# Reading an antibody interface, side chain by side chain

Our target is the B5 domain of the phenylalanine–tRNA ligase beta subunit from Chlamydia muridarum.

The target, whose residues take no prefix: SDPLSLNIRPKTLKRLLDLSLSPSEIAEKLSPLGFQTIAEESSVRVEVPLYRHDIQEETDLVEEICRTTPFVQKTQKILP

The starting Fv, with heavy (H:) and light (L:) chains each numbered sequentially: VH: EVQLVQSGAEVKKPGASVKVSCKASGYTFTYDTMHWVRQAPGQGLEWIGGIYLNSGVAFYRRKFQGRVTMTADTSTSTVYMELSSLRSEDTAVYYCARFGGIDDPDDDYWGQGTLVTVSS VL: DVQVTQSPSSLSASVGDRVTITCRSSQSLETPSKIDRLSWYLHKPGKAPQLLIYEASNRASGVPDRFSGSGSGTDFTLTISSLQPEDFATYYCQQKYKRIRTFGQGTKVEIK

Here is the predicted structure of the unmutated complex.
């Protein structure tokens, strides 16, 4: 079957993880995990490897960044 | 204003196929998935499947695998669902829907529905 | 596949009553980012379904505050604090974990 292509956006990462990342920075975080990426003006186009059946939508890519970024599990920052 | 406008009602015989269209207007779907949901008389809402608008890759509920095909035409902003080998239990109102995503979770759009009647 | 089951399948109530509908998922709908991927919809004959609650507890735009959602993980509740005449409808929970979308079987709320 054809590889799945998804997009991930800086605004989604800001909303869910409170991370301010550019498209190029998002691409840099995803490429070592096996994703082919193309940074666009306001998003990153991501080709999902066929063996990654668990990556099906933008939120799954957000969770990959969450999993590999040590301090992201603090949502809105718990220390005011 | 965003609208999803579906093709008109259809009457079909058992064994035939039906193709329902869903045209989006008011904005361009980028990064979105379009879904199809049906409701047979006296029954609940039943999800059929979806299609990634950027790639045209479709995914279906298992019970419909092999009988349903979803396609997208980005030049006309139109998504299609074709259901083959129709049976009387396929009589239903069919909806296309864009469900709110992770970054805009309350941003739902639904088509007006298309009645498909499969008469014996 | 994730399945969601609603209770009750139907109920009769009067205007002003408090109504509670539950939805149970076969697996947790909470993402690692602590987002519960559960929505509630209202559906009336002849109209498209209307989103009421997203992410388990957030009211969609324009939804009256008598509607509230609660719960997390596998157990979720929709509450209508004071039922109004326009609230007689069928209510569905919908899971949005991953790309598959599963609706509960529905709860029909009828006037007593």
């Amino acid at each position: 079957s054809d590889p799945l292509s998804l997009n991930i956006r800086p605004k989604t990462l800001k909303r869910l993880l409170d991370l301010s990342l550019s498209p190029s920075e998002i691409a840099e975080k995803l490429s070592p995990l096996g994703f082919q990426t193309i940074a666009e003006e306001s998003s990153v186009r991501v080709e999902v490897p066929l063996y990654r059946h668990d990556i099906q939508e933008e939120t799954d890519l957000v969770e990959e960044i969450c999993r590999t970024t040590p301090f992201v599990q603090k949502t809105q920052k718990i220390l005011p | 204003e965003v609208q999803l406008v579906q093709s008109g009602a259809e009457v079909k015989k058992p064994g035939a196929s039906v193709k329902v269209s869903c045209k989006a207007s008011g904005y361009t779907f980028t990064y979105d998935t379009m879904h199809w949901v049906r409701q047979a008389p006296g029954q609940g809402l039943e999800w059929i499947g979806g299609i990634y608008l950027n790639s045209g890759v479709a995914f279906y509920r298992r019970k419909f695998q092999g009988r349903v095909t979803m396609t997208a035409d980005t030049s006309t902003s139109t998504v299609y669902m074709e259901l083959s080998s129709l049976r009387s239990e396929d009589t239903a109102v069919y909806y296309c829907a864009r469900f709110g995503g992770i970054d805009d979770p309350d941003d739902d759009y639904w088509g007006q529905g298309t009645l498909v009647t499969v008469s014996s | 596949d994730v399945q969601v089951t609603q209770s009750p399948s139907s109920l009769s109530a009067s205007v002003g009553d408090r109504v509670t509908i539950t939805c149970r998922s076969s697996q947790s709908l909470e993402t690692p980012s602590k987002i519960d991927r559960l929505s509630w919809y209202l559906h009336k004959p002849g109209k498209a379904p209307q989103l009421l609650i997203y992410e388990a507890s957030n009211r969609a735009s324009g939804v009256p505050d008598r509607f509230s959602g609660s719960g997390s993980g596998t157990d979720f509740t929709l509450t209508i604090s004071s039922l109004q005449p326009e609230d007689f409808a069928t209510y569905y929970c919908q899971q949005k974990y991953k790309r598959i979308r599963t609706f509960g079987q529905g709860t029909k709320v009828e006037i007593k």

Nobody has measured binding here; every structure and outcome we see is a computed prediction.

## The light chain beside E63

We begin with H:S55G+L:S33N. H:S55 only grazes L4 and S5, while L:S33 hydrogen-bonds to E63 through both backbone and side chain. Predicted target engagement is sharply reduced, so we keep the starting design. The variant has no reliable placement on the target, and we cannot say which change is responsible.

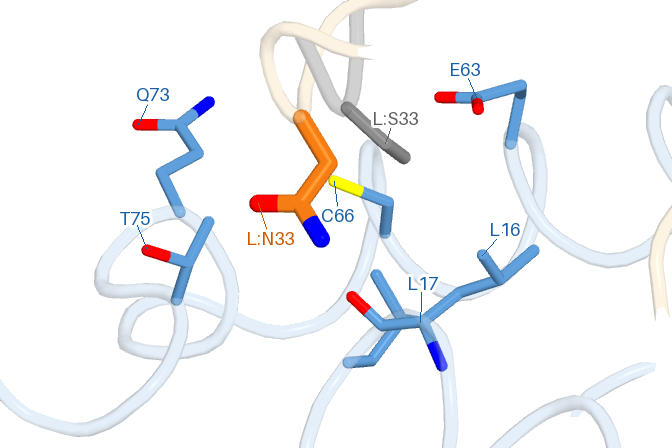
L:S33N is overlaid on the earlier pose near L16, E63 and C66, with the old side chain gray, the new one orange and target residues blue. Throughout, dashed lines are the polar contacts of just the one model drawn; the text counts only contacts that most of the models share.

Round two makes a single change to that same partner of E63, L:S33Y. It favors predicted binding, and we carry it forward. The tyrosine trades the hydrogen bonds for packing against L16, T59, V62 and E63. Covering this partly hydrophobic, helical surface probably repays the loss.

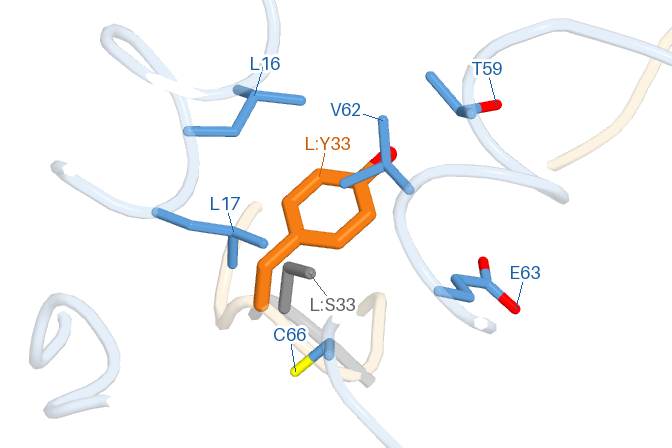
L:S33Y is shown with L16, T59, V62 and E63.

## CDR-H3 and the surrounding loops

Next comes H:G101I, at a CDR-H3 glycine with no lasting target contact. When it enters the best design so far, predicted binding improves, and we keep it. The isoleucine merely brushes E57 and T59, and L:I35 regains a contact with L16. With so little direct contact, the benefit may come from steadying a flexible loop.

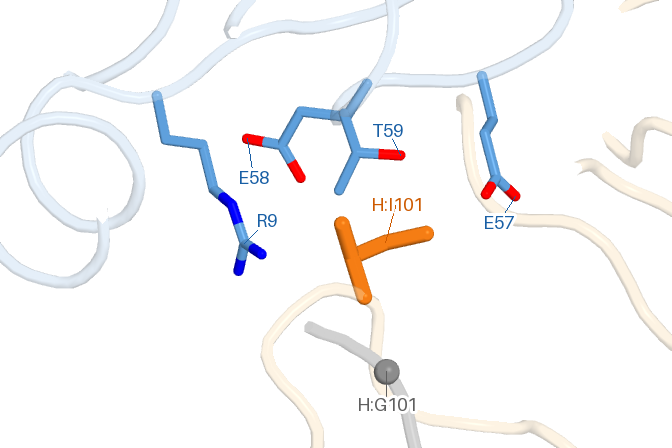
H:G101I is shown with R9, E57, E58 and T59.

Round four is H:N54S+L:Y33P. H:N54, in CDR-H2, lightly touches S5, while L:Y33 now lies against L16, L17, V62, E63 and C66. The pair is expected to disfavor complex formation and is dropped. The serine still grazes S5, but the proline reaches only L16 and L17. Lost packing is a plausible cause, though neither change is tested alone.

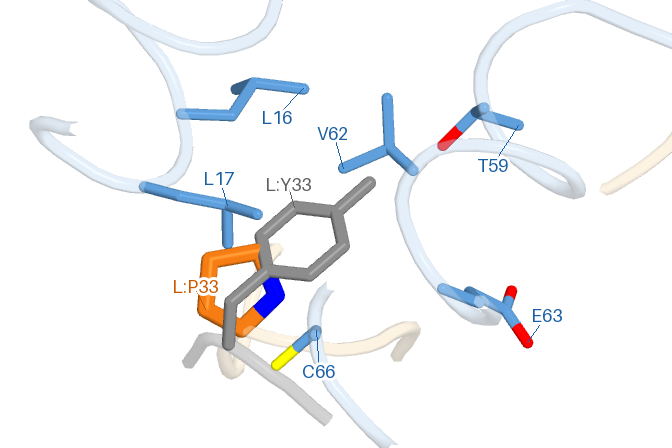
L:Y33P is shown with L16, L17, V62, E63 and C66.

Now take H:I101D+L:Y33N, replacing that same tyrosine and the isoleucine near E57 and T59. Modelled engagement falls far below the best design so far, and no dependable pose emerges. An acid near E57 could be repelled, and asparagine offers less packing surface, but we cannot separate the two.

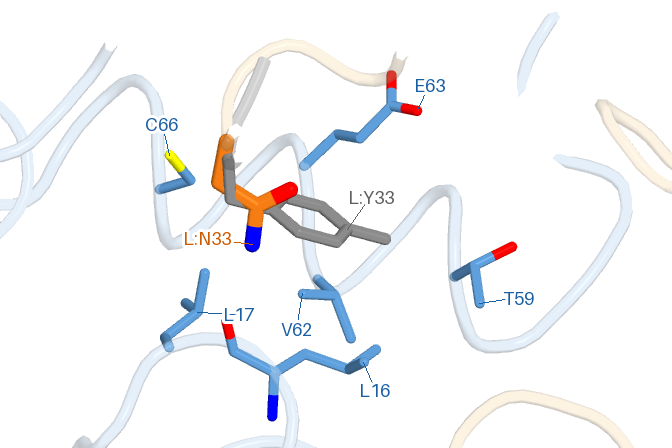
L:Y33N is overlaid on the earlier pose beside L16, V62 and E63.

Round six, H:I102D, replaces a residue that rests on T12, R15 and L16 and hydrogen-bonds to R15 through its backbone. This change disfavors predicted binding, so the isoleucine stays. The backbone bond survives, but the packing goes and the carboxylate sits near E58. We probably pay for both the lost surface and the like charges.

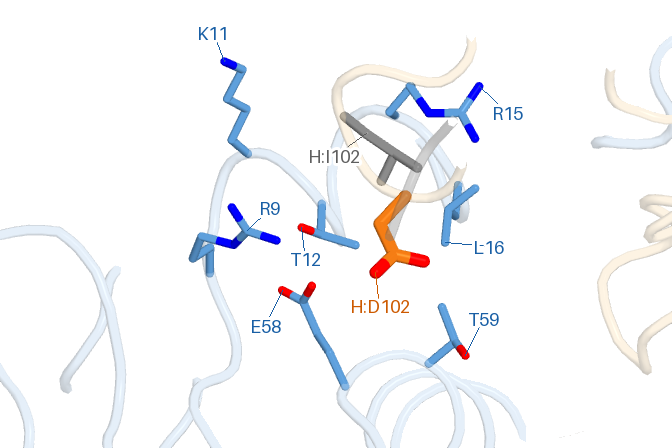
H:I102D is shown with T12, R15, L16 and E58.

H:I102L+L:Y54R alters that isoleucine along with a framework tyrosine that skims R15. When both are introduced, predicted binding is greatly weakened, and neither is kept. There is no trustworthy pose to inspect. Arginine might repel R15, but the leucine could matter too.

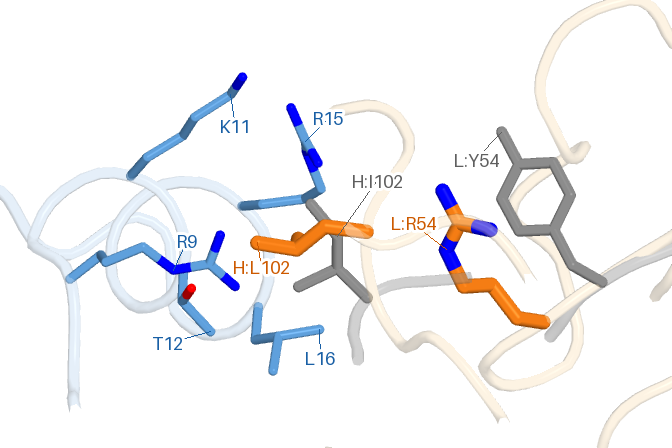
H:I102L+L:Y54R is shown with T12, R15 and L16.

What about H:D107A, at a CDR-H3 aspartate with no persistent target contact? It is predicted to strongly disfavor complex formation, and we discard it. The binder can no longer be placed with confidence. Target contacts do not explain this; perhaps the aspartate supports the loop's shape.

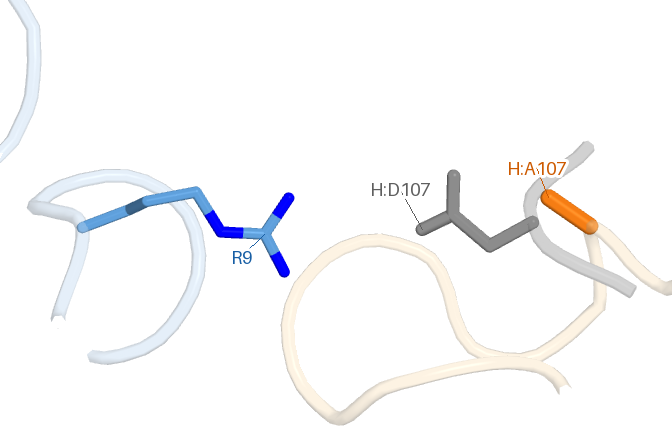
H:D107A is overlaid on the earlier pose, with R9 drawn.

Round nine, H:I101H, returns to the residue that brushes E57 and T59. Computed engagement is much reduced, so we keep isoleucine. The histidine does hydrogen-bond to R9, so contacts alone do not account for the drop. A branched, nonpolar side chain may simply suit this loop better.

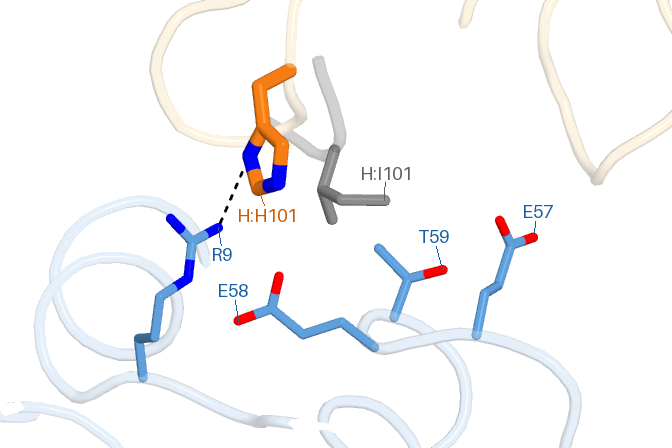
H:I101H is shown with R9, E57 and T59.

In H:I102L+L:K34I, we replace the isoleucine on T12, R15 and L16 and a lysine leaning on K77. Together they disfavor predicted binding and are set aside. The pose shifts: leucine keeps the backbone bond and packs against R15 and T59, while L:I34 finds no stable partner. Either change could be costly.

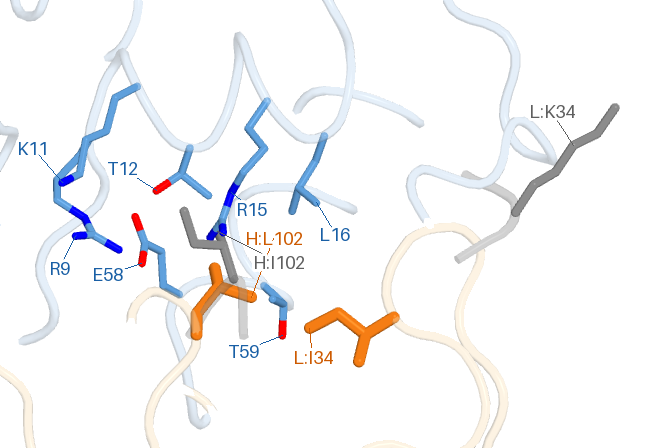
H:I102L+L:K34I is shown with T12, R15, L16 and T59.

## The CDR3 loops around Q56 to D60

Round eleven is L:R99K, at a CDR-L3 arginine lying against Q56. When it goes into the best design so far, predicted binding weakens, so arginine remains. Yet lysine retains the packing and adds hydrogen bonds to Q56 and, through its backbone, E57. The contacts leave this result unexplained.

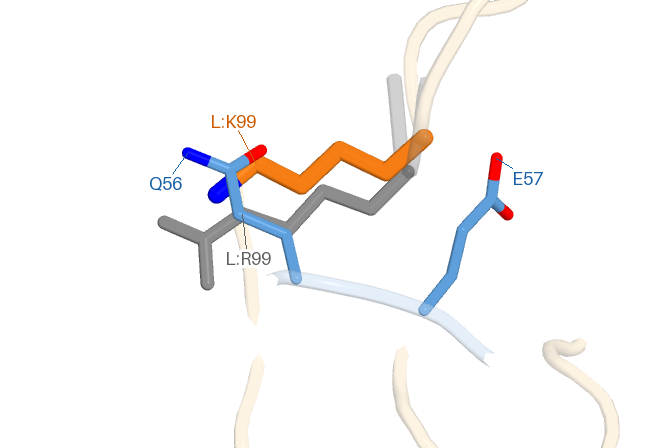
L:R99K is shown with Q56 and E57.

With H:I102F, a ring replaces the isoleucine on T12, R15 and L16. This is expected to disfavor complex formation, and we leave it behind. Phenylalanine keeps the backbone bond but lies against E57, E58 and T59. Every replacement here that yields a pose loses its packing on T12 and L16, suggesting that isoleucine's fit to that helix matters.

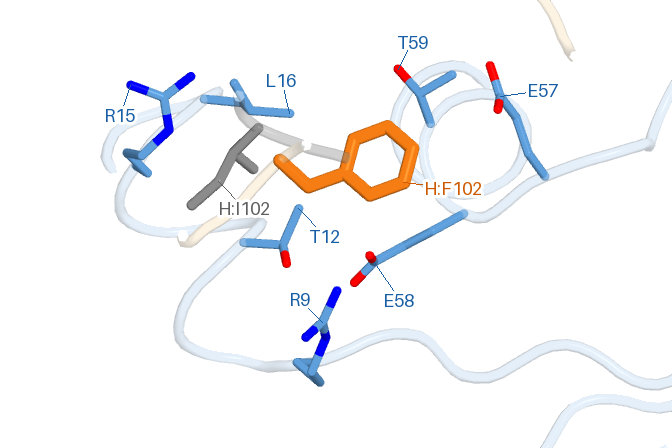
H:I102F is shown with T12, R15, L16, E57, E58 and T59.

Next, L:K98S replaces a lysine that forms a salt bridge with D60. Predicted engagement is reduced, and the lysine stays. Serine only grazes E57, and although H:N54 gains a hydrogen bond to N7, removing a positive charge from beside this acidic stretch probably costs more.

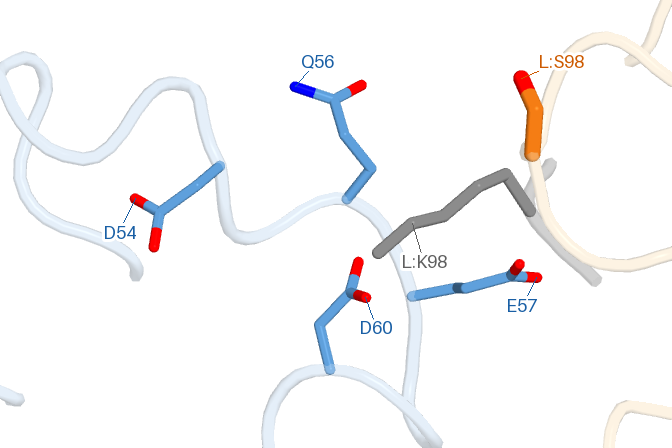
L:K98S is shown with D54, E57 and D60.

## CDR-H2 along the target's strand

Round fourteen is H:N54P, at the asparagine in slight contact with S5. It favors predicted binding and joins the best design so far. Proline itself hardly reaches N7, but H:Y31 gains packing on S43, and H:Y52 moves its hydrogen bond from the backbone of Q56 to that of N7. A stiffer loop may seat these neighbors better, even though L:K98 loses its bridge to D60.

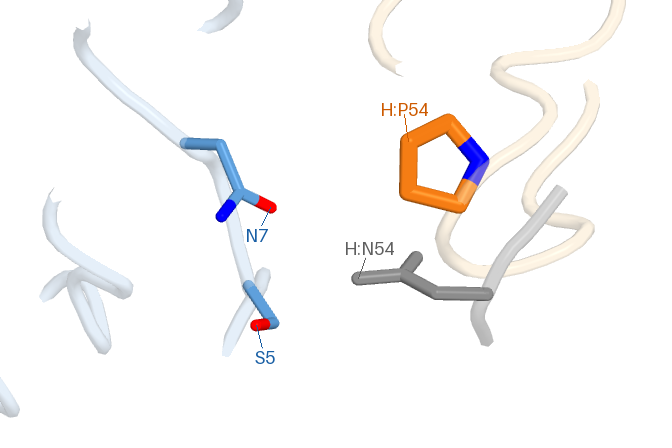
H:N54P is shown with S5 and N7.

## CDR-L1 on the helical face

Now L:Y33S restores serine in place of the ring covering L16, L17, V62, E63 and C66. When it is introduced, predicted binding is far weaker, so we retain tyrosine. Serine recovers its hydrogen bonds to E63 and touches C66, which apparently cannot replace the ring's broad packing.

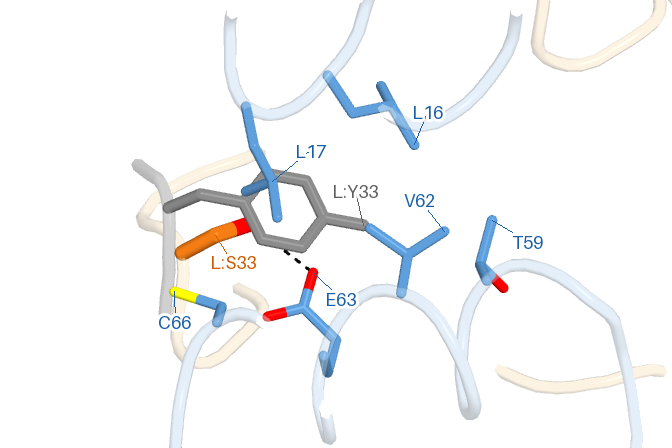
L:Y33S is shown with L16, L17, V62, E63 and C66.

L:P32F+L:Y33S replaces that same tyrosine together with the proline resting on E63. The pair is predicted to favor complex formation over the best design so far, and we keep both. Phenylalanine packs against C66, R67 and Q73, with its backbone bonded to E63, while serine behaves as in the previous round. That comparison lets us credit L:P32F, whose ring probably makes up for the tyrosine by covering an adjacent patch.

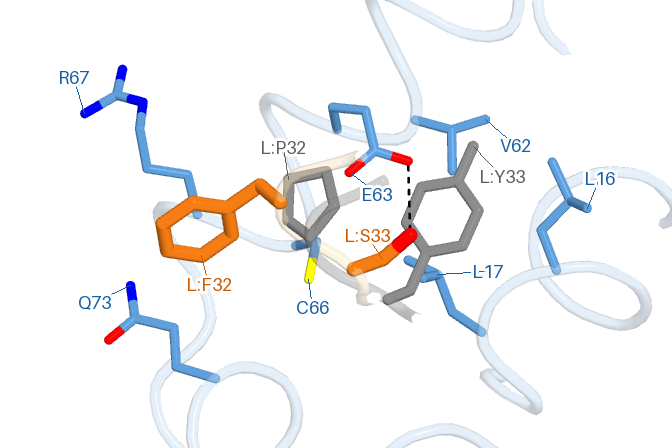
L:P32F+L:Y33S is shown with E63, C66, R67 and Q73.

## The interface as a whole

The best design overall carries H:N54P+H:G101I+L:P32F, with L:S33 back as it began. Its predicted binding is far better than the start's, and its interface is modelled with confidence.

Here is its sequence: VH: EVQLVQSGAEVKKPGASVKVSCKASGYTFTYDTMHWVRQAPGQGLEWIGGIYLPSGVAFYRRKFQGRVTMTADTSTSTVYMELSSLRSEDTAVYYCARFGIIDDPDDDYWGQGTLVTVSS VL: DVQVTQSPSSLSASVGDRVTITCRSSQSLETFSKIDRLSWYLHKPGKAPQLLIYEASNRASGVPDRFSGSGSGTDFTLTISSLQPEDFATYYCQQKYKRIRTFGQGTKVEIK

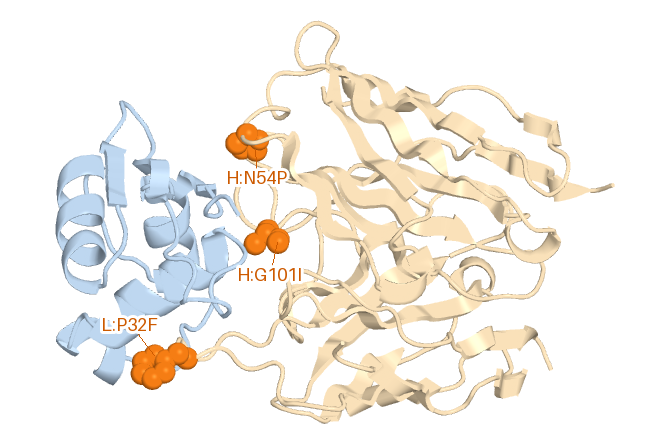
The whole complex shows the target in pale blue, the binder in pale orange and the side chains of H:N54P+H:G101I+L:P32F as orange spheres.

So what does this target want? The predictions favor an aromatic ring in CDR-L1 against the helical face, best supplied by L:F32 with L:S33 hydrogen-bonding to E63. In CDR-H3 they favor branched, nonpolar side chains: H:I102 packs against K11, T12 and L16, while H:I101 now makes the backbone bond to R15. Along the strand, they favor a rigid H:P54, with H:Y31 and H:Y52 doing the packing.

Around these contacts, charges are complementary. H:D103 pairs with R9 and K11, L:E55 with R15, L:D36 with K77, and L:R101 with E57, though no round changes these binder residues. The predictions also favor keeping L:R99 on Q56, L:K98 near the acidic stretch, and H:D107 despite its lack of direct contact.

They argue against histidine at H:101, an acid or a bulky ring at H:102, and leaving both L:32 and L:33 without an aromatic side chain. On this surface, a new hydrogen bond is no assurance of better predicted binding, especially when it comes at the cost of well-fitted packing.